Reshaping a nanobody against ClpS

The surface our nanobody covers is made of two helical stretches and the loops beside them, where hydrophobic side chains lie among charged ones. It belongs to ClpS, the ATP-dependent Clp protease adapter protein, here from Actinomycetota. Every structure and outcome we discuss is a computer prediction, and none comes from an experiment.

The target: MQATFAHATAPTLSSAPGTQTPPREITERKQSQEPPWKVILHNDDFTPMEHVVTVLRKVIPRMGVKRAMTIMLEAHTKGKAVVVKCHKELAELYQESLNNEGLISTIEPD

The starting nanobody: DVQLQASGGGSVQAGGSLRLSCVASQNILDFDAMGWYRQVPGSQRERVALIASDVSSYAGSVEGRFTISRDNAKNSIYLQMNNLKPEDSAVYYCRAYTDDSYWGQGTQVTVSS

Co-folded model of the target and the binder:
Amino acid sequence: MQATFAHATAPTLSSAPGTQTPPREITERKQSQEPPWKVILHNDDFTPMEHVVTVLRKVIPRMGVKRAMTIMLEAHTKGKAVVVKCHKELAELYQESLNNEGLISTIEPD
Amino acid sequence: DVQLQASGGGSVQAGGSLRLSCVASQNILDFDAMGWYRQVPGSQRERVALIASDVSSYAGSVEGRFTISRDNAKNSIYLQMNNLKPEDSAVYYCRAYTDDSYWGQGTQVTVSS
């Protein structure tokens, strides 16, 4: 694998050395410069509260019971709640997954 | 700093299978998600599959043929690629998401007709 790979990198940055050696797209922590997206849960009077909590915990990484209950109650009382803020691609995955489980979810830029 | 090492590429005839592996330098349970991307020369990298928590998604062109999976004990994700087509030929990259994101080195997949 000493092949030179010169490739356009994703929005993240990179570099590499050598005669015709590929630039290594060395990722670093960063890209907090990109605005995150919000995943929003909307009120749904027909979905049991227990199901909402269960689905939030299944779909969203590291979602605790207390936070899931808070989100569910906020959606119920205020019409909607922010579930999480994350990269757009993750927001898309979460929205699709929440919708597949019968919840009403949208995404928008933060 | 997260380091990702992808492997498992190679040459195969159309209809064949390959399994890619990506091992991370830290506990993958700390990531928000991981995924596989691919790139042909002259094009941007395209997302192939994404896995987060207990859910995953796929590009339409690979759905039903590719399966992403995760092994937390080995700090690894995998891409099982079945029924490969010449248009699947690309350099495949592993990506991990935190507040930012990290890319691994690519592994070449070549599918001949």
């Amino acid at each position: 694998m000493q092949a030179t790979f010169a490739h356009a990198t994703a929005p993240t940055l990179s570099s590499a050395p050598g005669t015709q050696t590929p630039p290594r797209e060395i990722t670093e922590r960063k890209q907090s410069q990109e605005p995150p997206w919000k995943v929003i849960l909307h009120n749904d009077d027909f979905t049991p509260m227990e199901h909402v909590v269960t689905v939030l915990r299944k779909v969203i990484p590291r979602m605790g019971v207390k936070r899931a209950m808070t989100i569910m109650l906020e959606a119920h009382t205020k019409g909607k709640a922010v579930v999480v803020k994350c990269h757009k691609e993750l927001a898309e995955l979460y929205q699709e997954s929440l919708n597949n489980e019968g919840l009403i979810s949208t995404i928008e830029p933060d | 700093d997260v380091q990702l090492q992808a492997s498992g590429g190679g040459s195969v005839q159309a209809g064949g299978s390959l399994r890619l592996s990506c091992v991370a330098s830290q506990n993958i349970l700390d990531f928000d998600a991981m995924g596989w991307y691919r790139q042909v020369p002259g094009s941007q990298r395209e997302r192939v599959a994404l896995i987060a928590s207990d859910v995953s998604s796929y590009a339409g062109s690979v759905e039903g043929r590719f399966t992403i999976s995760r092994d937390n004990a080995k700090n690894s994700i995998y891409l099982q690629m079945n029924n490969l087509k010449p248009e699947d030929s690309a350099v495949y990259y592993c990506r991990a998401y935190t507040d930012d994101s990290y890319w691994g080195q690519g592994t070449q997949v070549t599918v001949s007709s």

Numbering runs sequentially along each chain, with no antibody scheme. Each candidate makes one swap in the nanobody and is compared with the baseline, the best design so far.

1. We begin with V55I in CDR2, where valine rests against target V59, L93 and S97. The swap is predicted to be harmful. Isoleucine keeps L93 and S97 but loses V59 as the pose shifts, so the extra carbon may not fit.

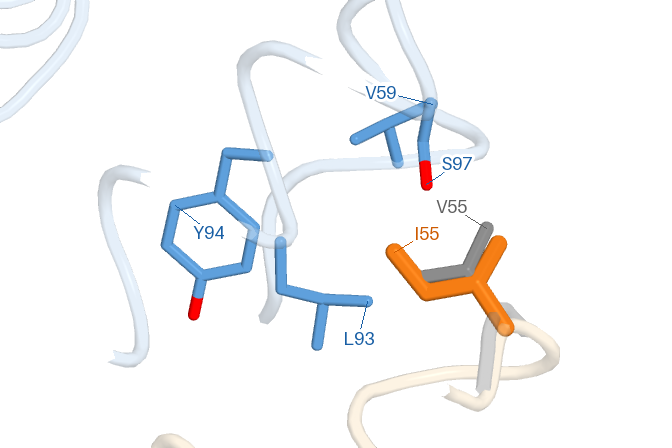
V55I beside target V59, L93, Y94 and S97, with the old side chain gray, the new one orange and target residues blue. Here and below, any dashes link polar atoms that lie close in one sampled model; some don't hold up in repeat predictions, and the text doesn't count them.

2. Next door is S53R. The serine hydrogen-bonds to the backbone of target K58 and leans on P61. The modelled interface deteriorates. Arginine only grazes this region, and binder L29 loses its backbone bond to target R62. A long cation probably suits this already positive patch poorly.

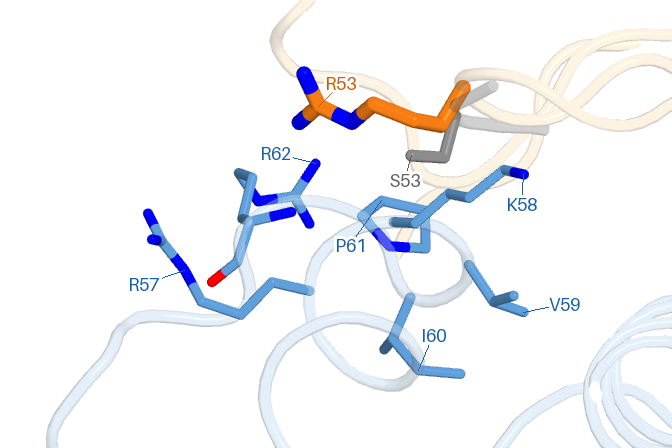
S53R with target residues R57 through R62.

3. Y102H changes a CDR3 tyrosine that lies against target R29. This is expected to reduce affinity. The nanobody shifts and histidine finds no lasting contact, perhaps because its smaller ring offers the arginine less surface.

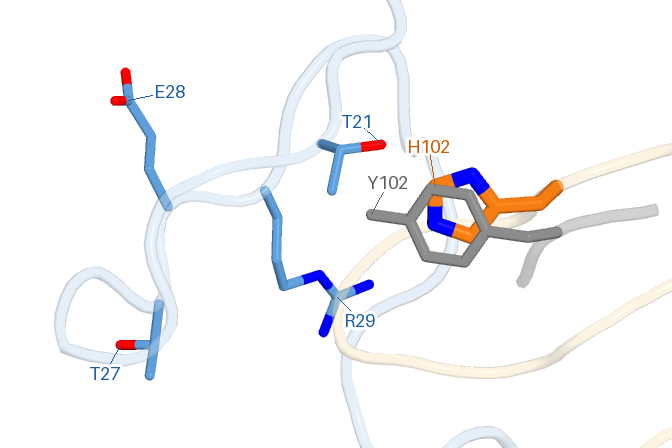
Y102H with target T21, T27, E28 and R29.

4. S56N replaces a CDR2 serine that just brushes target L93. It is predicted to be neutral, and the baseline stays. Asparagine is equally peripheral. The pose moves, and target E89 loses hydrogen bonds from binder Y37 and Y97 and a salt bridge from binder R47, which suggests that these three are dispensable.

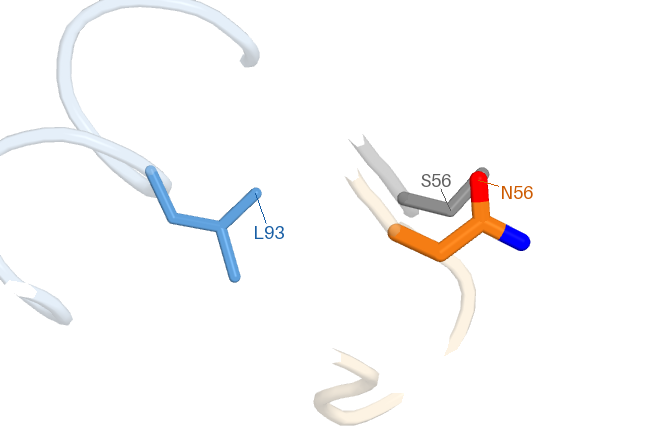
S56N next to target L93.

5. With V55A we return to the valine that touches target V59, L93 and S97. The swap is predicted to be deleterious. Alanine reaches only L93, and binder S53 lets go of target K58 and P61. Valine's bulk seems to help seat this part of CDR2.

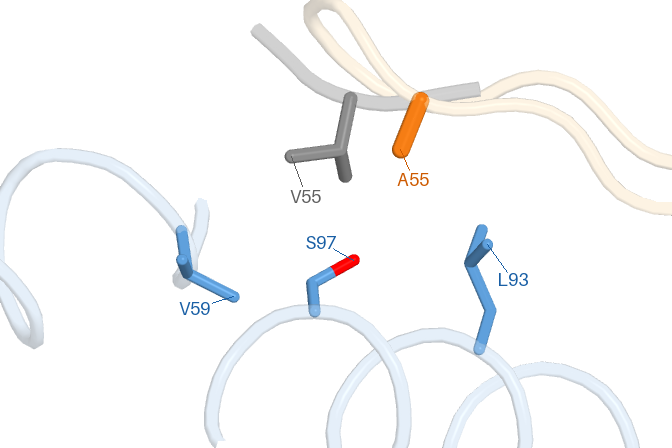
V55A with target V59, L93 and S97.

6. In CDR3, R95L replaces an arginine that forms a salt bridge with target E89. It is predicted to be severely damaging. No reliable binding arrangement emerges, so we cannot read new contacts, but leucine plainly has no charge to offer the glutamate.

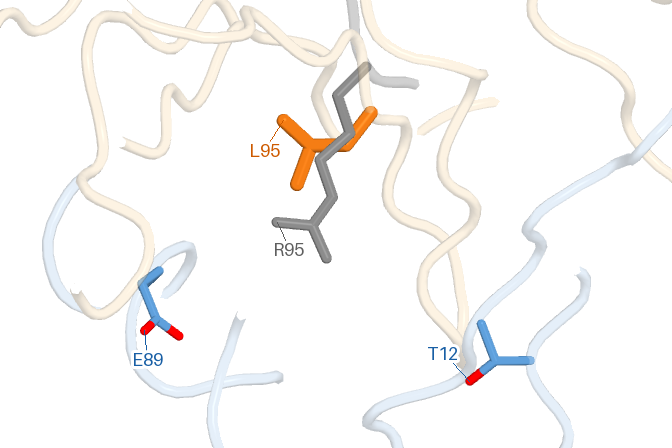
R95L with target T12 and E89.

7. Y97V changes the CDR3 tyrosine that covers target H87 and L90 and hydrogen-bonds to E89. We expect affinity to fall sharply. Again the position of the nanobody is left uncertain. Valine is probably too short to span the surface that the ring covers.

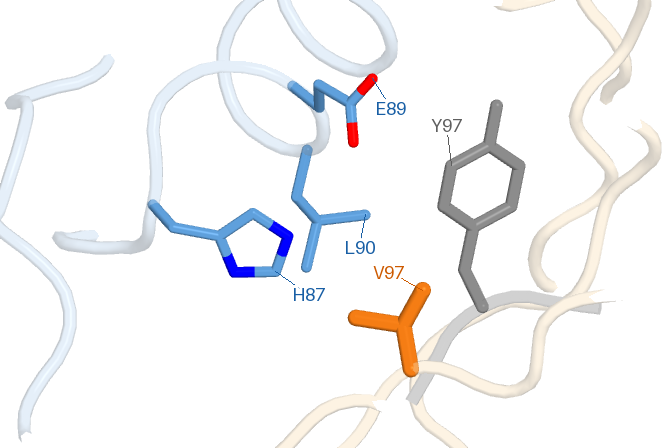
Y97V with target H87, E89 and L90.

8. D54E lengthens a CDR2 aspartate that hardly reaches target K58. The modelled interface improves, and this becomes the baseline. Glutamate lies against K58, and their backbones share a hydrogen bond, so the gain likely comes from a closer fit, with no salt bridge seen. The pose shifts and sheds the same three bonds to target E89 as in candidate 4.

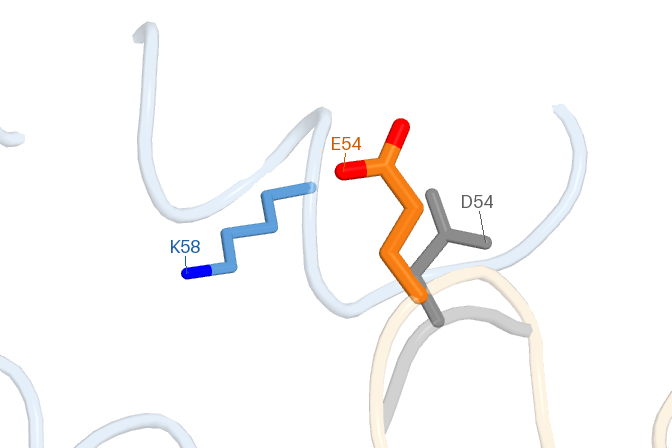
D54E beside target K58.

9. Now take D32L in CDR1, where aspartate makes a salt bridge with target R62. The swap is predicted to be very harmful. Leucine finds target L90 and a backbone bond to Y94, but the pose moves. Binder L29 and F31 lose their backbone bonds to R62, while binder D30 gains one. The charge pair apparently anchors the loop.

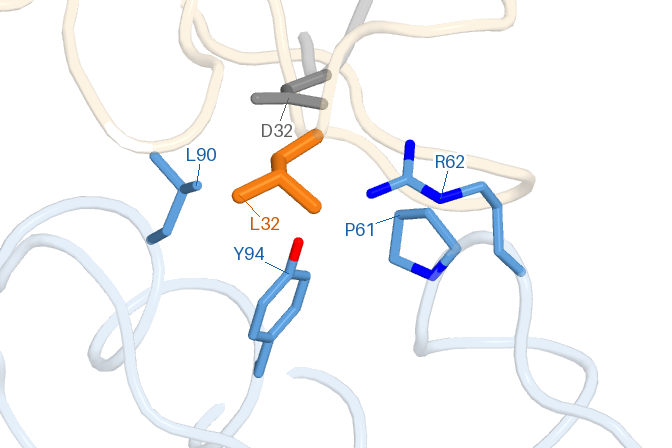
D32L with target P61, R62, L90 and Y94.

10. S57E alters a CDR2 serine in faint contact with target L93 and E96. Here the modelled interface deteriorates badly. The new carboxylate sits close to that of E96, and repulsion is the likely cause. As the nanobody shifts, its T98 also loses a backbone bond to target H87.

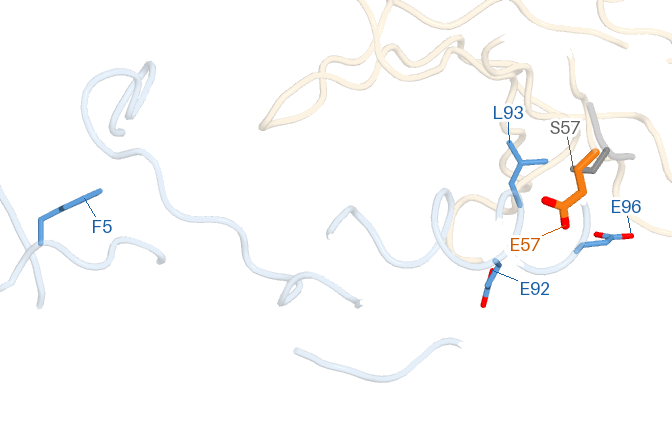
S57E with target F5, E92, L93 and E96.

11. F31L changes a CDR1 residue that holds target R62 through a backbone hydrogen bond. The swap is expected to enhance affinity, and it joins D54E in the baseline. Leucine keeps that bond and adds nothing new, so the contacts leave the gain unexplained.

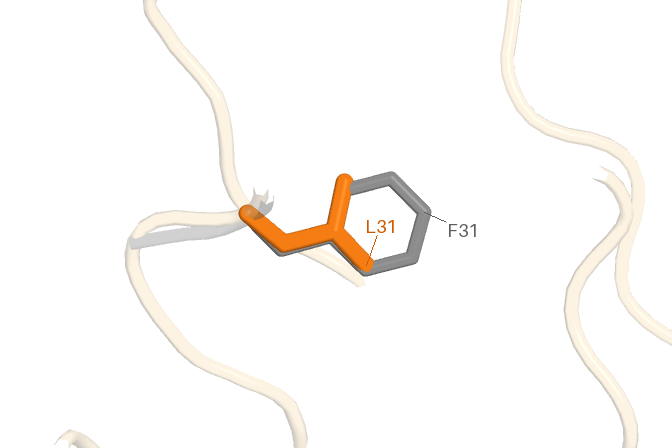
F31L with the old binder superimposed on the new pose, where no target residue is near enough to draw.

12. S101N replaces a CDR3 serine that skims target H87. It is predicted to be strongly deleterious. Asparagine touches H87 just as lightly, but binder D99 and D100 both lose their backbone bonds to it. Serine may support the loop shape that presents this backbone.

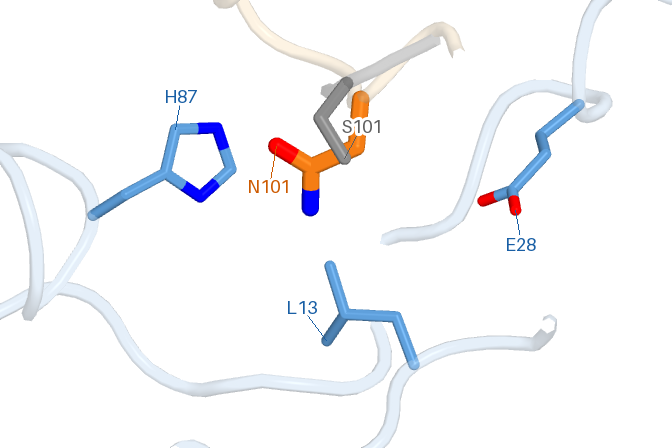
S101N with target L13, E28 and H87, the old binder overlaid on the new pose.

13. T98V exchanges a hydroxyl for a methyl in a CDR3 residue whose backbone bonds to target H87. The change is predicted to be damaging. Valine makes no persistent contact, and binder D100 also releases H87. Since the two side chains are similar in size, the hydroxyl may be what steadies the loop.

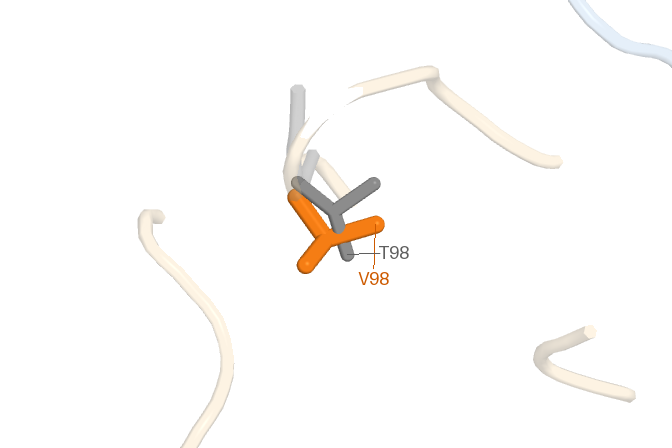
T98V with the old binder overlaid on the new pose and no target residue close enough to show.

14. Y97W enlarges the ring that, in this baseline, lies on target H87, E89 and L90. A large loss of affinity is expected. Tryptophan keeps H87 and L90, but the pose shifts, and binder T98 and D100 lose their backbone bonds to H87. Taken with Y97V, this suggests a site sized for tyrosine.

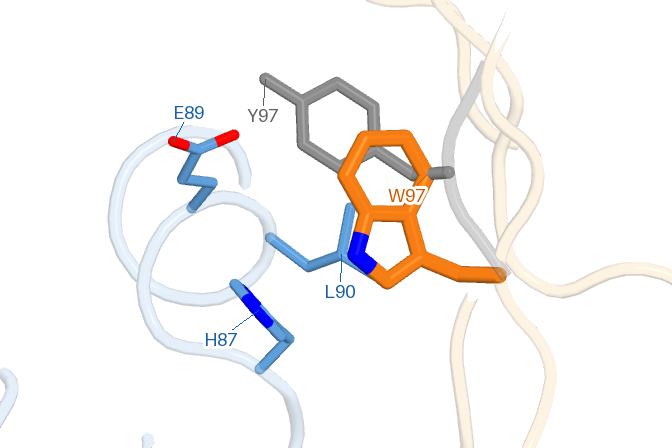
Y97W with target H87, E89 and L90.

15. V55I comes up again on the updated baseline, with valine still against target V59, L93 and S97. This time it is predicted to be highly damaging. Isoleucine keeps all three and adds Y94, yet binder E54 loses its backbone bond to target K58, and binder R47 and L50 come off E89. The added bulk probably displaces its neighbors.

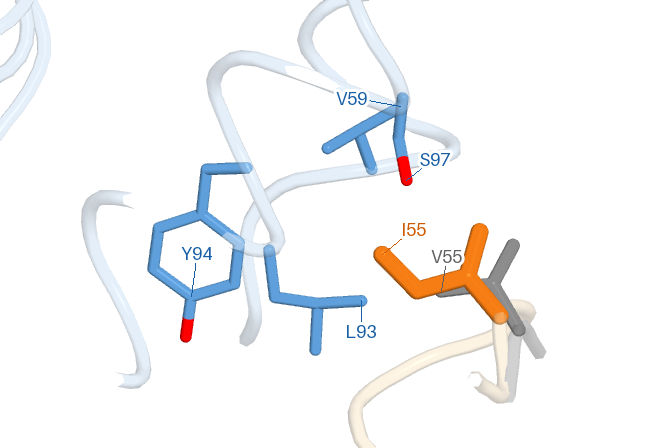
V55I with target V59, L93, Y94 and S97, the old binder superimposed on the new pose.

16. A52S adds a hydroxyl to a CDR2 alanine that now only grazes target V59, P61, L93 and Y94. The swap is predicted to be beneficial and is carried into the baseline. Serine rests against Y94 and hydrogen-bonds to it, apparently supplying a polar partner while staying small enough to fit.

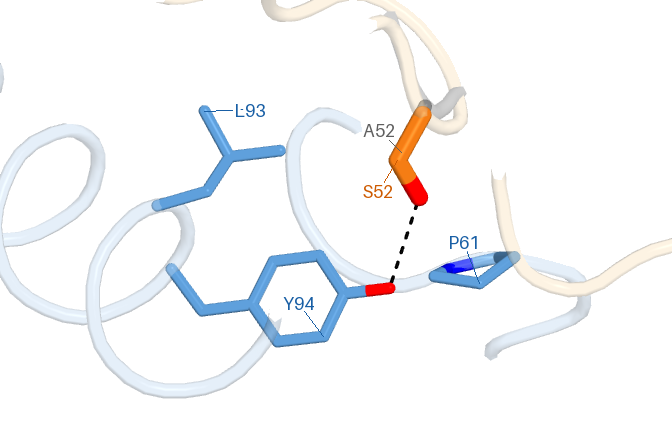
A52S with target P61, L93 and Y94.

17. R95T revisits the arginine paired with target E89. The modelled interface deteriorates greatly. Threonine has no stable contact, and although binder D100 gains a salt bridge to target R29, its backbone bond to H87 goes, as does that of binder E54 to target K58. Both replacements tried here point to a need for arginine's charge and reach.

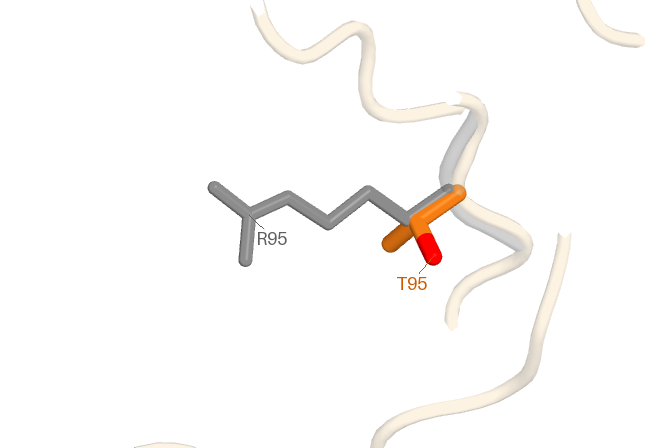
R95T with the old binder laid over the new pose and no target residue within drawing range.

18. L50I moves the branch point of a CDR2 leucine that sits on target E89 and L93. It is predicted to be harmful. Isoleucine retains only L93, and a new hydrogen bond from binder S57 to target E96 does not compensate. Leucine's shape likely matters as well as its hydrophobicity.

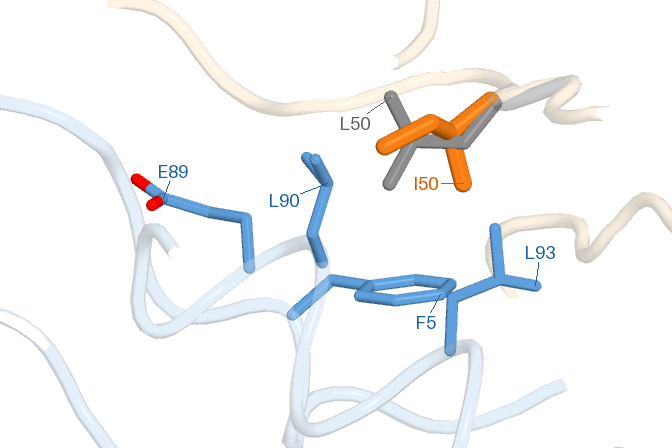
L50I with target F5, E89, L90 and L93.

The best design overall is candidate 16, carrying F31L + A52S + D54E. It is predicted to bind far better than the starting nanobody, and its interface is modelled with confidence.

Its sequence: DVQLQASGGGSVQAGGSLRLSCVASQNILDLDAMGWYRQVPGSQRERVALISSEVSSYAGSVEGRFTISRDNAKNSIYLQMNNLKPEDSAVYYCRAYTDDSYWGQGTQVTVSS

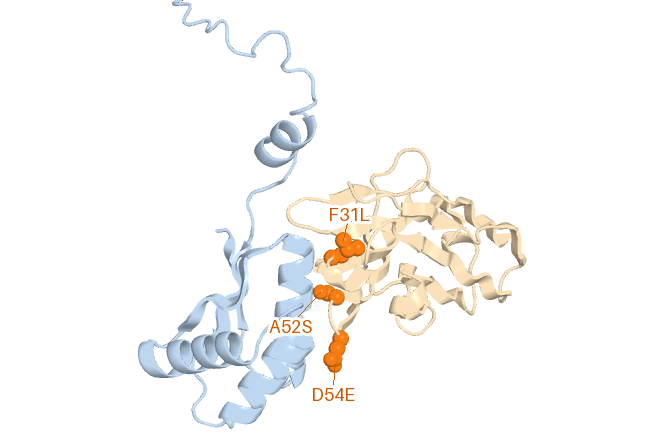
The whole final complex, with the target pale blue, the binder pale orange and the side chains that differ from the start as orange spheres.

So what does ClpS want from a binder? The predictions favor two charge pairs, binder D32 with target R62 and binder R95 with target E89. Between them they favor closely fitted side chains: tyrosine at binder 97 over target H87 and L90, leucine at 50 against target L93, and valine at 55 against target V59, L93 and S97.

In CDR2, they favor serine at 52 to bond with target Y94, serine at 53 for the backbone of target K58, and glutamate at 54 to lie along that lysine. Leucine is preferred to phenylalanine at binder 31, for reasons that remain unclear. In CDR3, binder T98 and S101 appear to keep the backbone of residues 98 to 100 bonded to target H87, and tyrosine is preferred to histidine at 102.

The modelled results argue against removing either charge pair, resizing binder V55 or Y97, or placing a charge beside its like, as with glutamate near target E96 or arginine near target K58 and R62. Even a conservative swap can be predicted to cost affinity when the backbone bonds around it come loose.